# Shaping a minibinder for an NTF2-like protein

A tryptophan, with its broad aromatic ring, sits in a loop of the target, a nuclear transport factor 2 (NTF2) family protein from Alphaproteobacteria. Here an 86-residue helical minibinder is mutated against this protein. Every structure and binding outcome below is predicted by computer, and none is measured.

Target sequence: MTTPAIVSAVIAAVNGGNLPGFLDLFDTMGVVDDWGSVYRGHEAIRAWSDRELIGVAANFTLKDAQQHGDTAWMRVQVGGNGFTGPSRFAFAMHDGRIVRMTITAD

Starting binder: NKKELIEKSEKLLSAVKKLEKEGKVDMDAIFYDPEALEAYEEFKKALEEYGKEHPELLEQFEHTKKTGQLSNLRKFLGFVISRLEK

Mutations are always in the binder. Each variant is built on, and compared with, the best design so far, called the baseline.

## Binder helices 4 and 5

The first variant is Gly78→Pro, in helix 5. The model cannot place the starting binder on the target with confidence, so none of its residues has known contacts. Computed binding goes down, and the placement stays uncertain. Proline lacks a backbone NH and tends to kink helices, which may be the cost here.

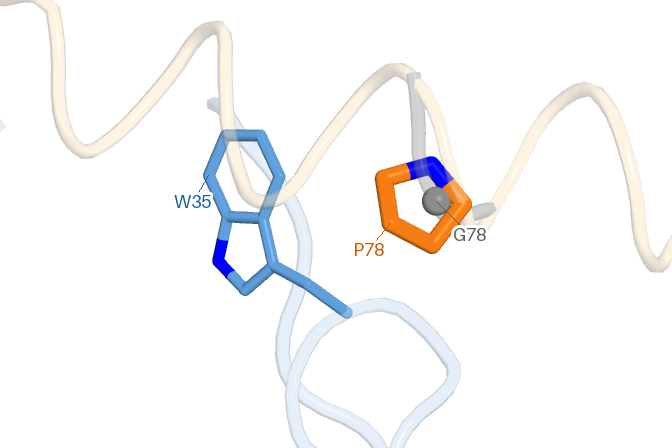
Gly78→Pro near target Trp35, with the old binder laid onto the new pose; in the close-ups, old side chains are gray, new ones orange and target residues blue. The close-ups each come from a single predicted structure, whose polar contacts are dashed; only those that persist from model to model count as bonds in the text.

His63→Tyr + Gln69→Tyr + Lys75→Met alters helix 4, the following loop and helix 5. This variant is less likely to bind, by the model. It trades polar side chains for more hydrophobic ones without settling on the target, so no contacts explain the decline.

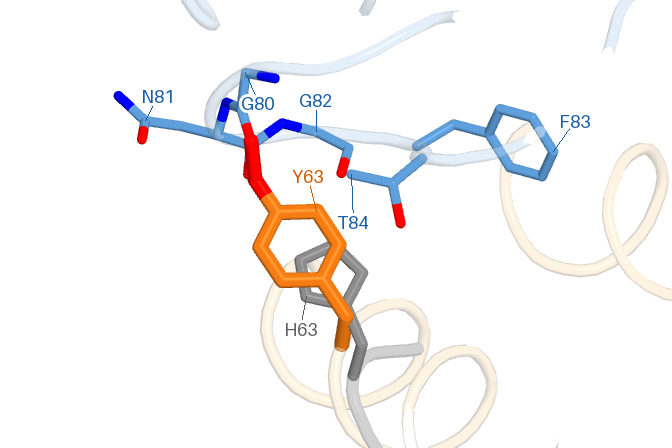
His63→Tyr beside the target loop from Gly80 to Thr84.

Gln60→Ser + His63→Leu shortens one polar side chain of helix 4 and makes another nonpolar. Predicted binding is weaker, and the binder still has no dependable position from which to read a cause.

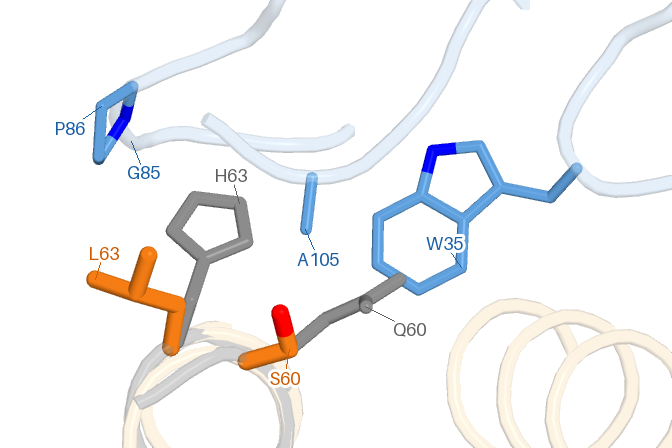
Gln60→Ser + His63→Leu with target Trp35, Gly85, Pro86 and Ala105, the old binder laid onto the new pose.

Next, Thr67→Ser + Gln69→Glu + Phe79→Val trims a side chain in each helix and puts a negative charge between them. The set is predicted to destabilize the complex. Valine's branched side chain is a modest helix former, but with the docking unresolved, no one mutation can be blamed.

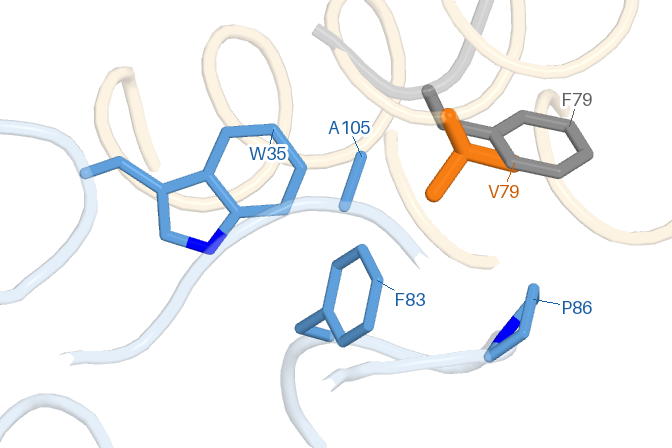
Phe79→Val with target Trp35, Phe83, Pro86 and Ala105.

Ser71→Asn + Arg74→Tyr changes neighboring turns of helix 5 and removes a positive charge. Computed binding falls, again without a reliable interface to say why. The starting design remains the baseline.

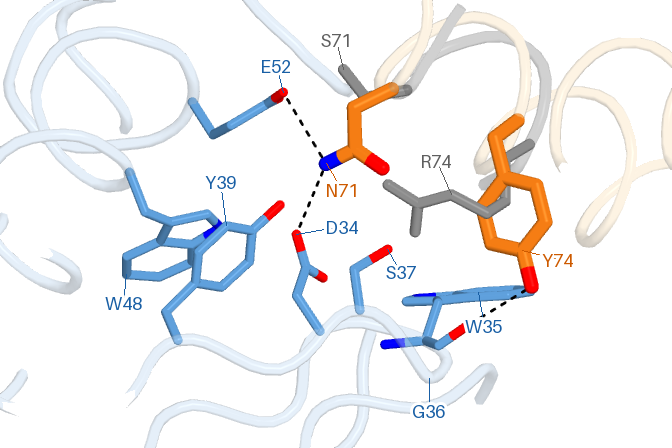
Ser71→Asn + Arg74→Tyr near target Asp34, Trp35, Ser37, Trp48 and Glu52.

Glu7→Lys + Phe79→Ser reverses a charge in helix 1 and replaces a large ring in helix 5 with a small hydroxyl side chain. Predicted binding is stronger, and this becomes the baseline. The binder now docks in a defined way, with Ser79 grazing target Trp35 and Pro86 and Lys7 making no lasting contact. Removing the ring may let helix 5 lie closer to the target, although the charge reversal could also contribute.

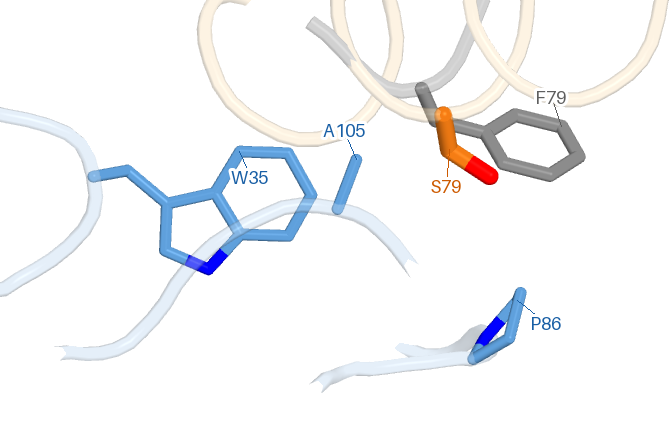
Phe79→Ser beside target Trp35, Pro86 and Ala105.

## Around target Trp35 and Phe83

Lys75→Ile replaces a residue that forms salt bridges with target Asp34 and Glu52 and rests against target Trp35 and Phe83. Computed binding drops sharply, and the defined docking is lost. Lysine seems to do two jobs here: its hydrocarbon stem lies against the aromatic rings while its charged tip reaches the acids. Isoleucine offers hydrocarbon but neither the reach nor the charge.

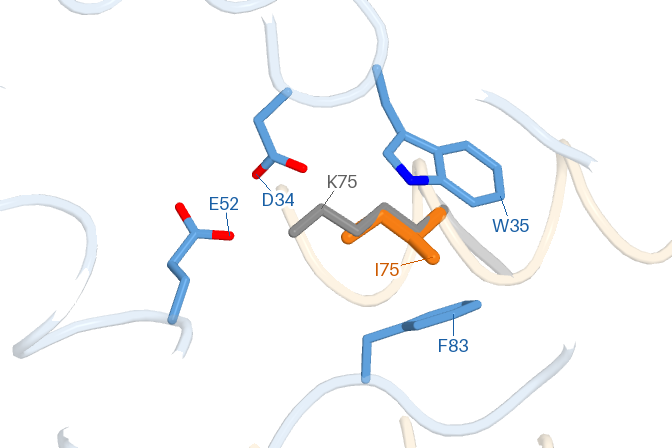
Lys75→Ile among target Asp34, Trp35, Glu52 and Phe83, with the variant laid onto the earlier design's pose.

Arg74→Tyr + Lys75→Arg keeps a positive charge at that position while changing its neighbor. Binder Arg74 hydrogen-bonds to target Ser37 and to the backbone of target Asp34 and Trp35. The variant is much less likely to bind, by the model, and cannot be placed reliably. Arginine's wide, flat tip may not fit where lysine's does, or the loss of Arg74's bonds may be responsible.

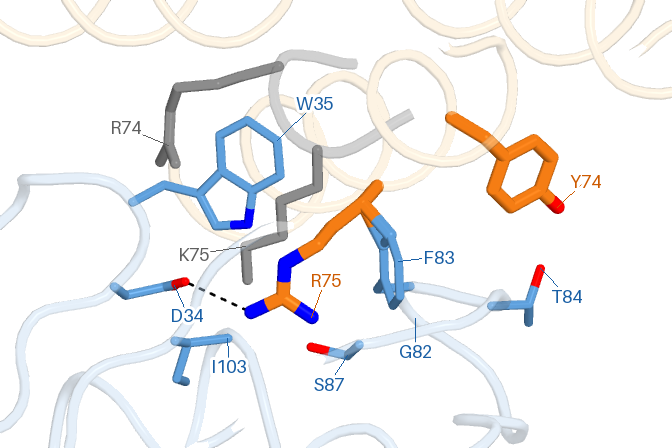
Arg74→Tyr + Lys75→Arg with target Asp34, Trp35, Gly82, Phe83 and Thr84.

Asn72→Met + Lys75→Arg + Phe76→Ile again exchanges the salt-bridging lysine. Binder Asn72 lies against target Gly82 and Phe83 and hydrogen-bonds to the latter's backbone, while binder Phe76 only brushes target Phe83. These mutations are predicted to destabilize the complex severely, leaving no clear docking. Arg75 is shared with the previous variant, which makes it a suspect, though it is never tested alone.

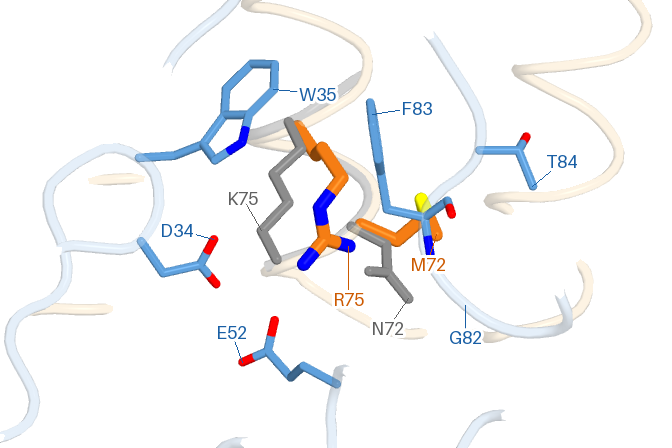
Asn72→Met + Lys75→Arg near target Asp34, Trp35, Glu52, Gly82 and Phe83, with the variant laid onto the earlier design's pose.

Asn72→Val changes only the asparagine that meets target Gly82 and Phe83. Computed binding goes up, and Val72 joins the baseline. Valine keeps the packing against both residues but gives up the backbone hydrogen bond, and binder Arg74 loses its bond to target Ser37. A compact nonpolar group apparently suits this patch better than an amide, perhaps because it is easier to bury beside an aromatic ring.

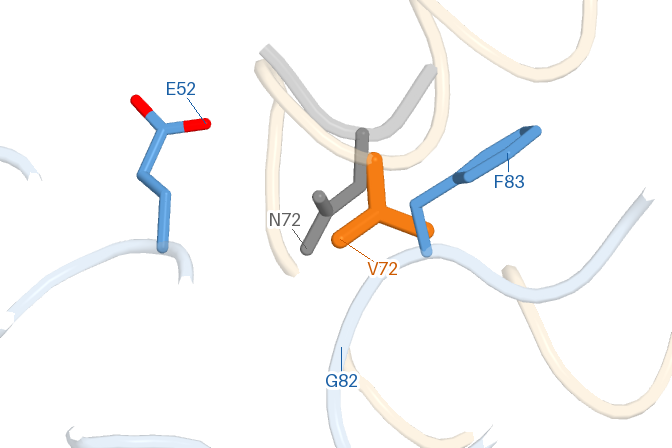
Asn72→Val with target Glu52, Gly82 and Phe83.

The next variant is His63→Asn + Arg74→Lys + Ser79→Leu. Binder His63 hydrogen-bonds to the backbone of target Gly82 and leans on target Thr84. Arg74 now only skims target Asp34, Trp35, Ser37 and Glu52, and Ser79 lightly touches target Trp35, Phe83, Pro86 and Ala105. Predicted binding is weaker. Lys74 bonds to target Ser37 and Leu79 packs against target Phe83 and Pro86, but Asn63 loses hold of the target. The histidine's contacts may be worth more than these gains, or leucine may crowd position 79.

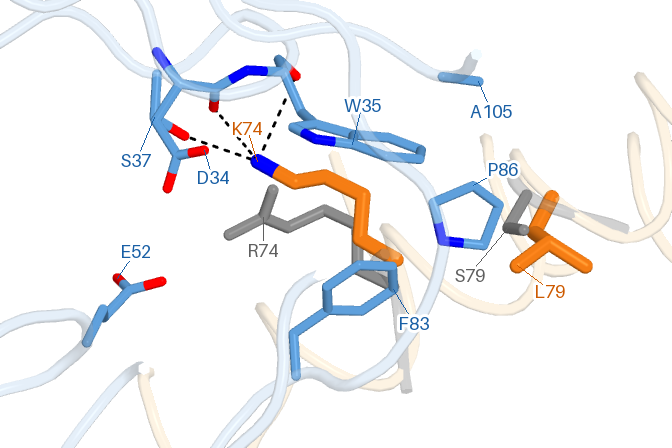
Arg74→Lys + Ser79→Leu with target Trp35, Ser37, Phe83 and Pro86.

Arg74→Glu + Gly78→Thr reverses the charge of that loosely engaged arginine and adds a side chain where glycine just reaches target Trp35 and Ala105. By the model, this variant is less likely to bind. Thr78 packs against target Trp35, whereas Glu74 only grazes it. A negative charge near target Asp34 and Glu52 plausibly cancels any benefit from the packing.

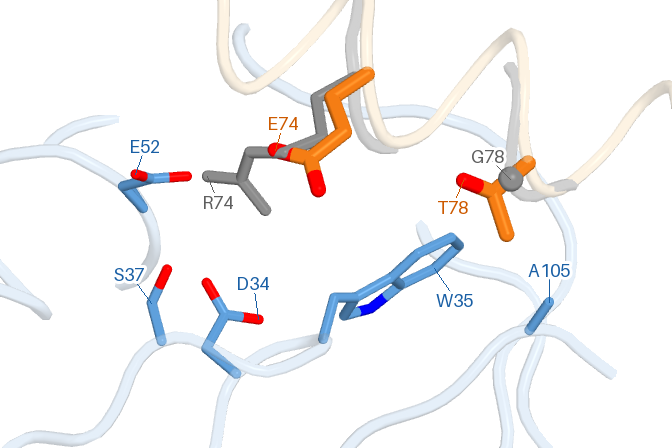
Arg74→Glu + Gly78→Thr near target Asp34, Trp35, Ser37 and Glu52.

Arg74→Tyr + Lys75→Leu + Phe76→Leu replaces the lysine that bridges target Asp34 and Glu52, along with its two lightly touching neighbors. Predicted binding is far weaker, and the model no longer finds a consistent docking. As with isoleucine at 75, the target's acids are probably left without a partner.

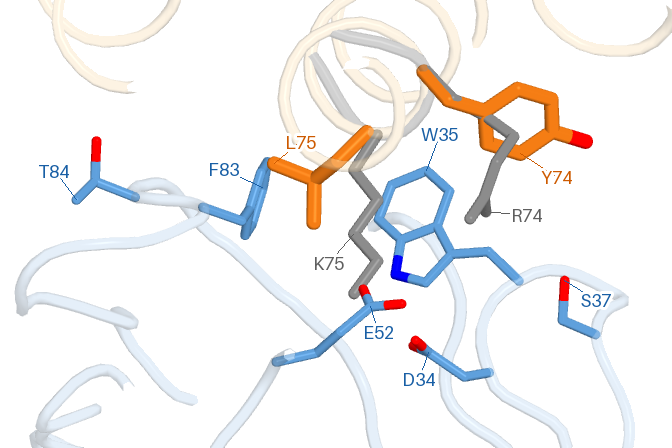
Arg74→Tyr + Lys75→Leu near target Asp34, Trp35, Glu52 and Phe83, with the variant laid onto the earlier design's pose.

Lys17→Arg + Gly78→Leu pairs a helix 1 position that makes no lasting contact with the glycine near target Trp35 and Ala105. The pair is predicted to stabilize the complex and is carried forward. Leu78 packs against target Trp35, binder Arg74 regains its bond to target Ser37, and Arg17 stays clear of the target. Leucine is the likelier contributor, since it covers the tryptophan and favors a helix more than glycine does, but it is not tested alone.

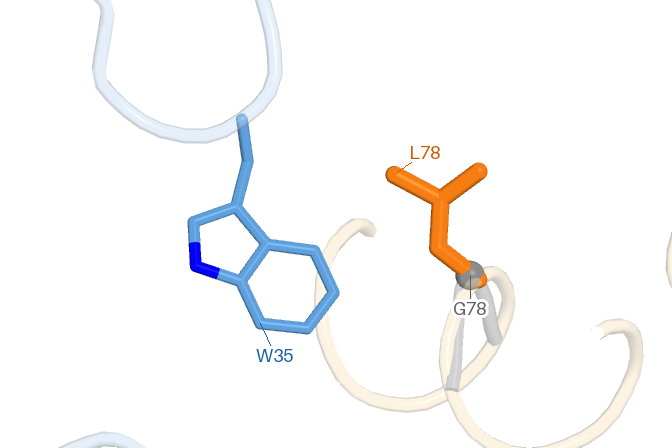
Gly78→Leu beside target Trp35.

## The target's Gly82 loop and the edges of the interface

Gln60→Leu + His63→Thr + Arg74→Glu alters both sides of the site. Binder Gln60 brushes target Thr84 and Gly85, and His63 packs against target Asn81 and Thr84 while bonding to the Gly82 backbone. Arg74 bonds to target Ser37 and the Trp35 backbone. Computed binding goes down steeply, and the docking becomes uncertain. Threonine is probably too short to stand in for histidine, and glutamate cannot donate arginine's hydrogen bonds, so both sides may let go together.

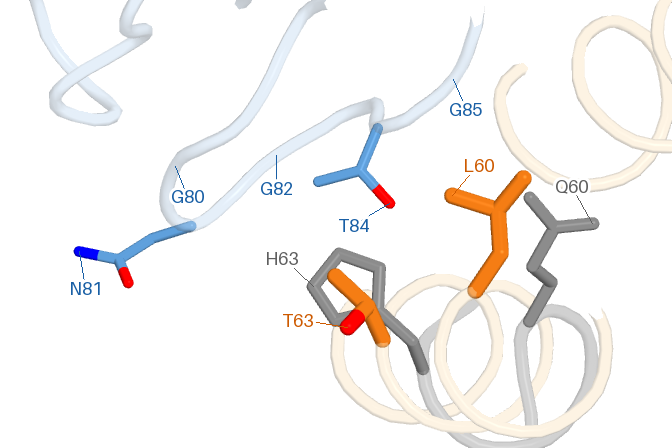
Gln60→Leu + His63→Thr along target Asn81, Gly82, Thr84 and Gly85.

Asn1→Gly + Glu42→Lys + Arg83→Gln changes the binder's N-terminus, helix 3 and helix 5, at positions with no persistent target contact. The variant is more likely to bind, by the model, and becomes the baseline. Binder Gln83 just touches target Pro86, and binder Thr67 now packs against target Gly82, while Arg74 loses its bond to target Ser37. These shifts suggest a small reseating but do not clearly explain the gain.

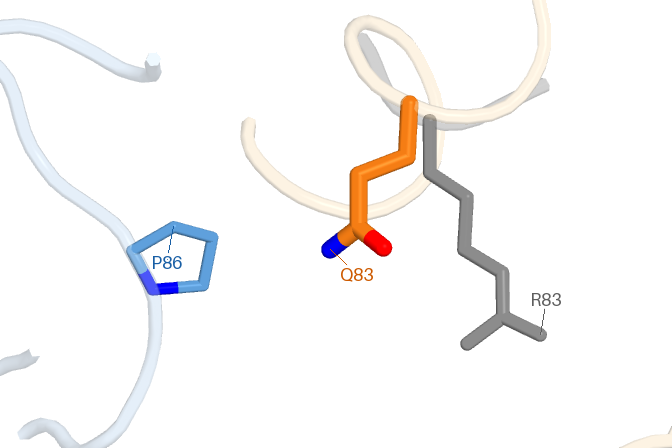
Binder Arg83→Gln near target Pro86.

Leu13→Ala + Leu19→Ala + Lys66→Arg shrinks two side chains in helix 1 and swaps one base for another in helix 4, all out of contact with the target. Predicted binding is stronger, and the three mutations are kept. None of the new residues reaches the target, but binder Arg17 now hydrogen-bonds to target Ser37 and the Gly36 backbone. The smaller alanines may allow helix 1 to shift, bringing the arginine into range.

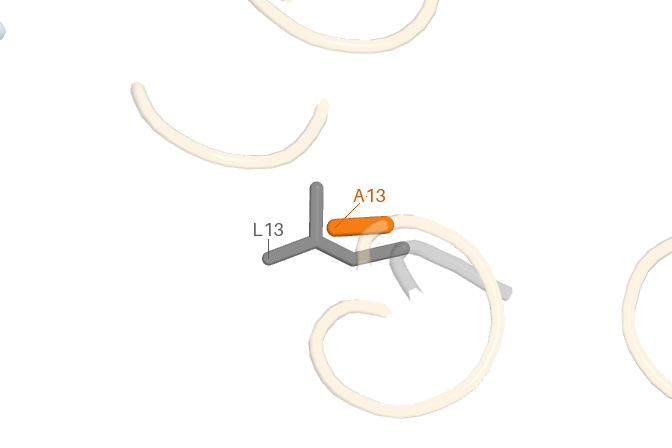
Leu13→Ala, with no target residue close enough to be drawn.

Arg17→Glu + His63→Tyr replaces that arginine and the histidine that lies against target Asn81, Gly82 and Thr84. The pair is predicted to destabilize the complex greatly. Glu17 makes no lasting contact. Tyr63 still packs against target Thr84 and bonds to the backbone of target Gly80 and Gly82, and binder Arg74 picks up target Ser37. Because tyrosine stays engaged, the loss of Arg17 is the more visible cause, though a poorer fit at 63 cannot be excluded.

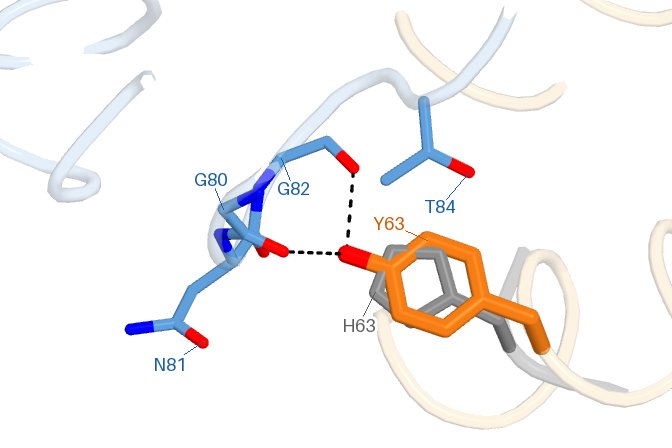
His63→Tyr beside target Gly80, Asn81, Gly82 and Thr84.

Lys3→Glu reverses a charge at the start of helix 1, where the lysine does not engage the target. Computed binding is essentially unchanged, and the baseline stays as it is. Glu3 makes no lasting contact either, so charge seems to matter little at this position.

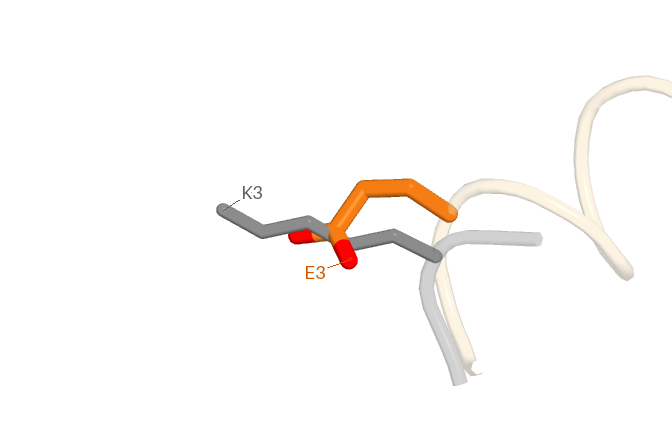
Lys3→Glu, with no target residue close enough to be drawn.

## The interface as a whole

The best design is the baseline reached with Leu13→Ala + Leu19→Ala + Lys66→Arg. It also carries Glu7→Lys + Phe79→Ser, Asn72→Val, Lys17→Arg + Gly78→Leu and Asn1→Gly + Glu42→Lys + Arg83→Gln. Its predicted binding is far stronger than that of the starting design, and its interface is modelled with confidence.

Final binder: GKKELIKKSEKLASAVRKAEKEGKVDMDAIFYDPEALEAYEKFKKALEEYGKEHPELLEQFEHTKRTGQLSVLRKFLLSVISQLEK

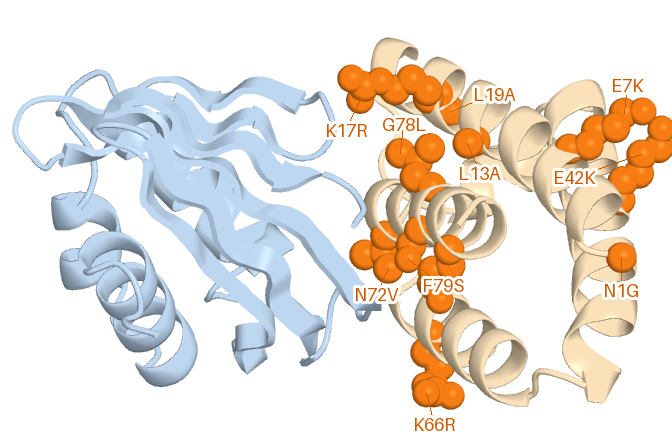
The final complex, with the target in pale blue, the binder in pale orange and side chains that differ from the start as orange spheres.

The predictions favor a binder built around Lys75, whose stem lies against target Trp35 and Phe83 and whose tip pairs with target Asp34 and Glu52. Around it, they favor a compact nonpolar Val72 against target Gly82 and Phe83, a hydrophobic Leu78 on target Trp35, and a small Ser79 beside target Phe83. Of these three, only the valine is tested by itself.

The modelled rim relies largely on hydrogen bonds to the target's backbone. Binder Arg17 reaches target Gly36 and Ser37, and Arg74 reaches target Trp35. On the other side, binder His63 and Thr67 hold the target's Gly82 loop, and Gln60 bonds to target Thr84. Binder Ser71 bonds to target Glu52, while binder Ser82 and Lys86 meet the backbone of target Asp106.

Above all, the predictions argue against replacing Lys75, since every variant that does so loses computed binding, even those with arginine. With less certainty, because these mutations come in groups, they also disfavor acidic residues at binder positions 17 and 74, replacing His63, and a bulky side chain at 79.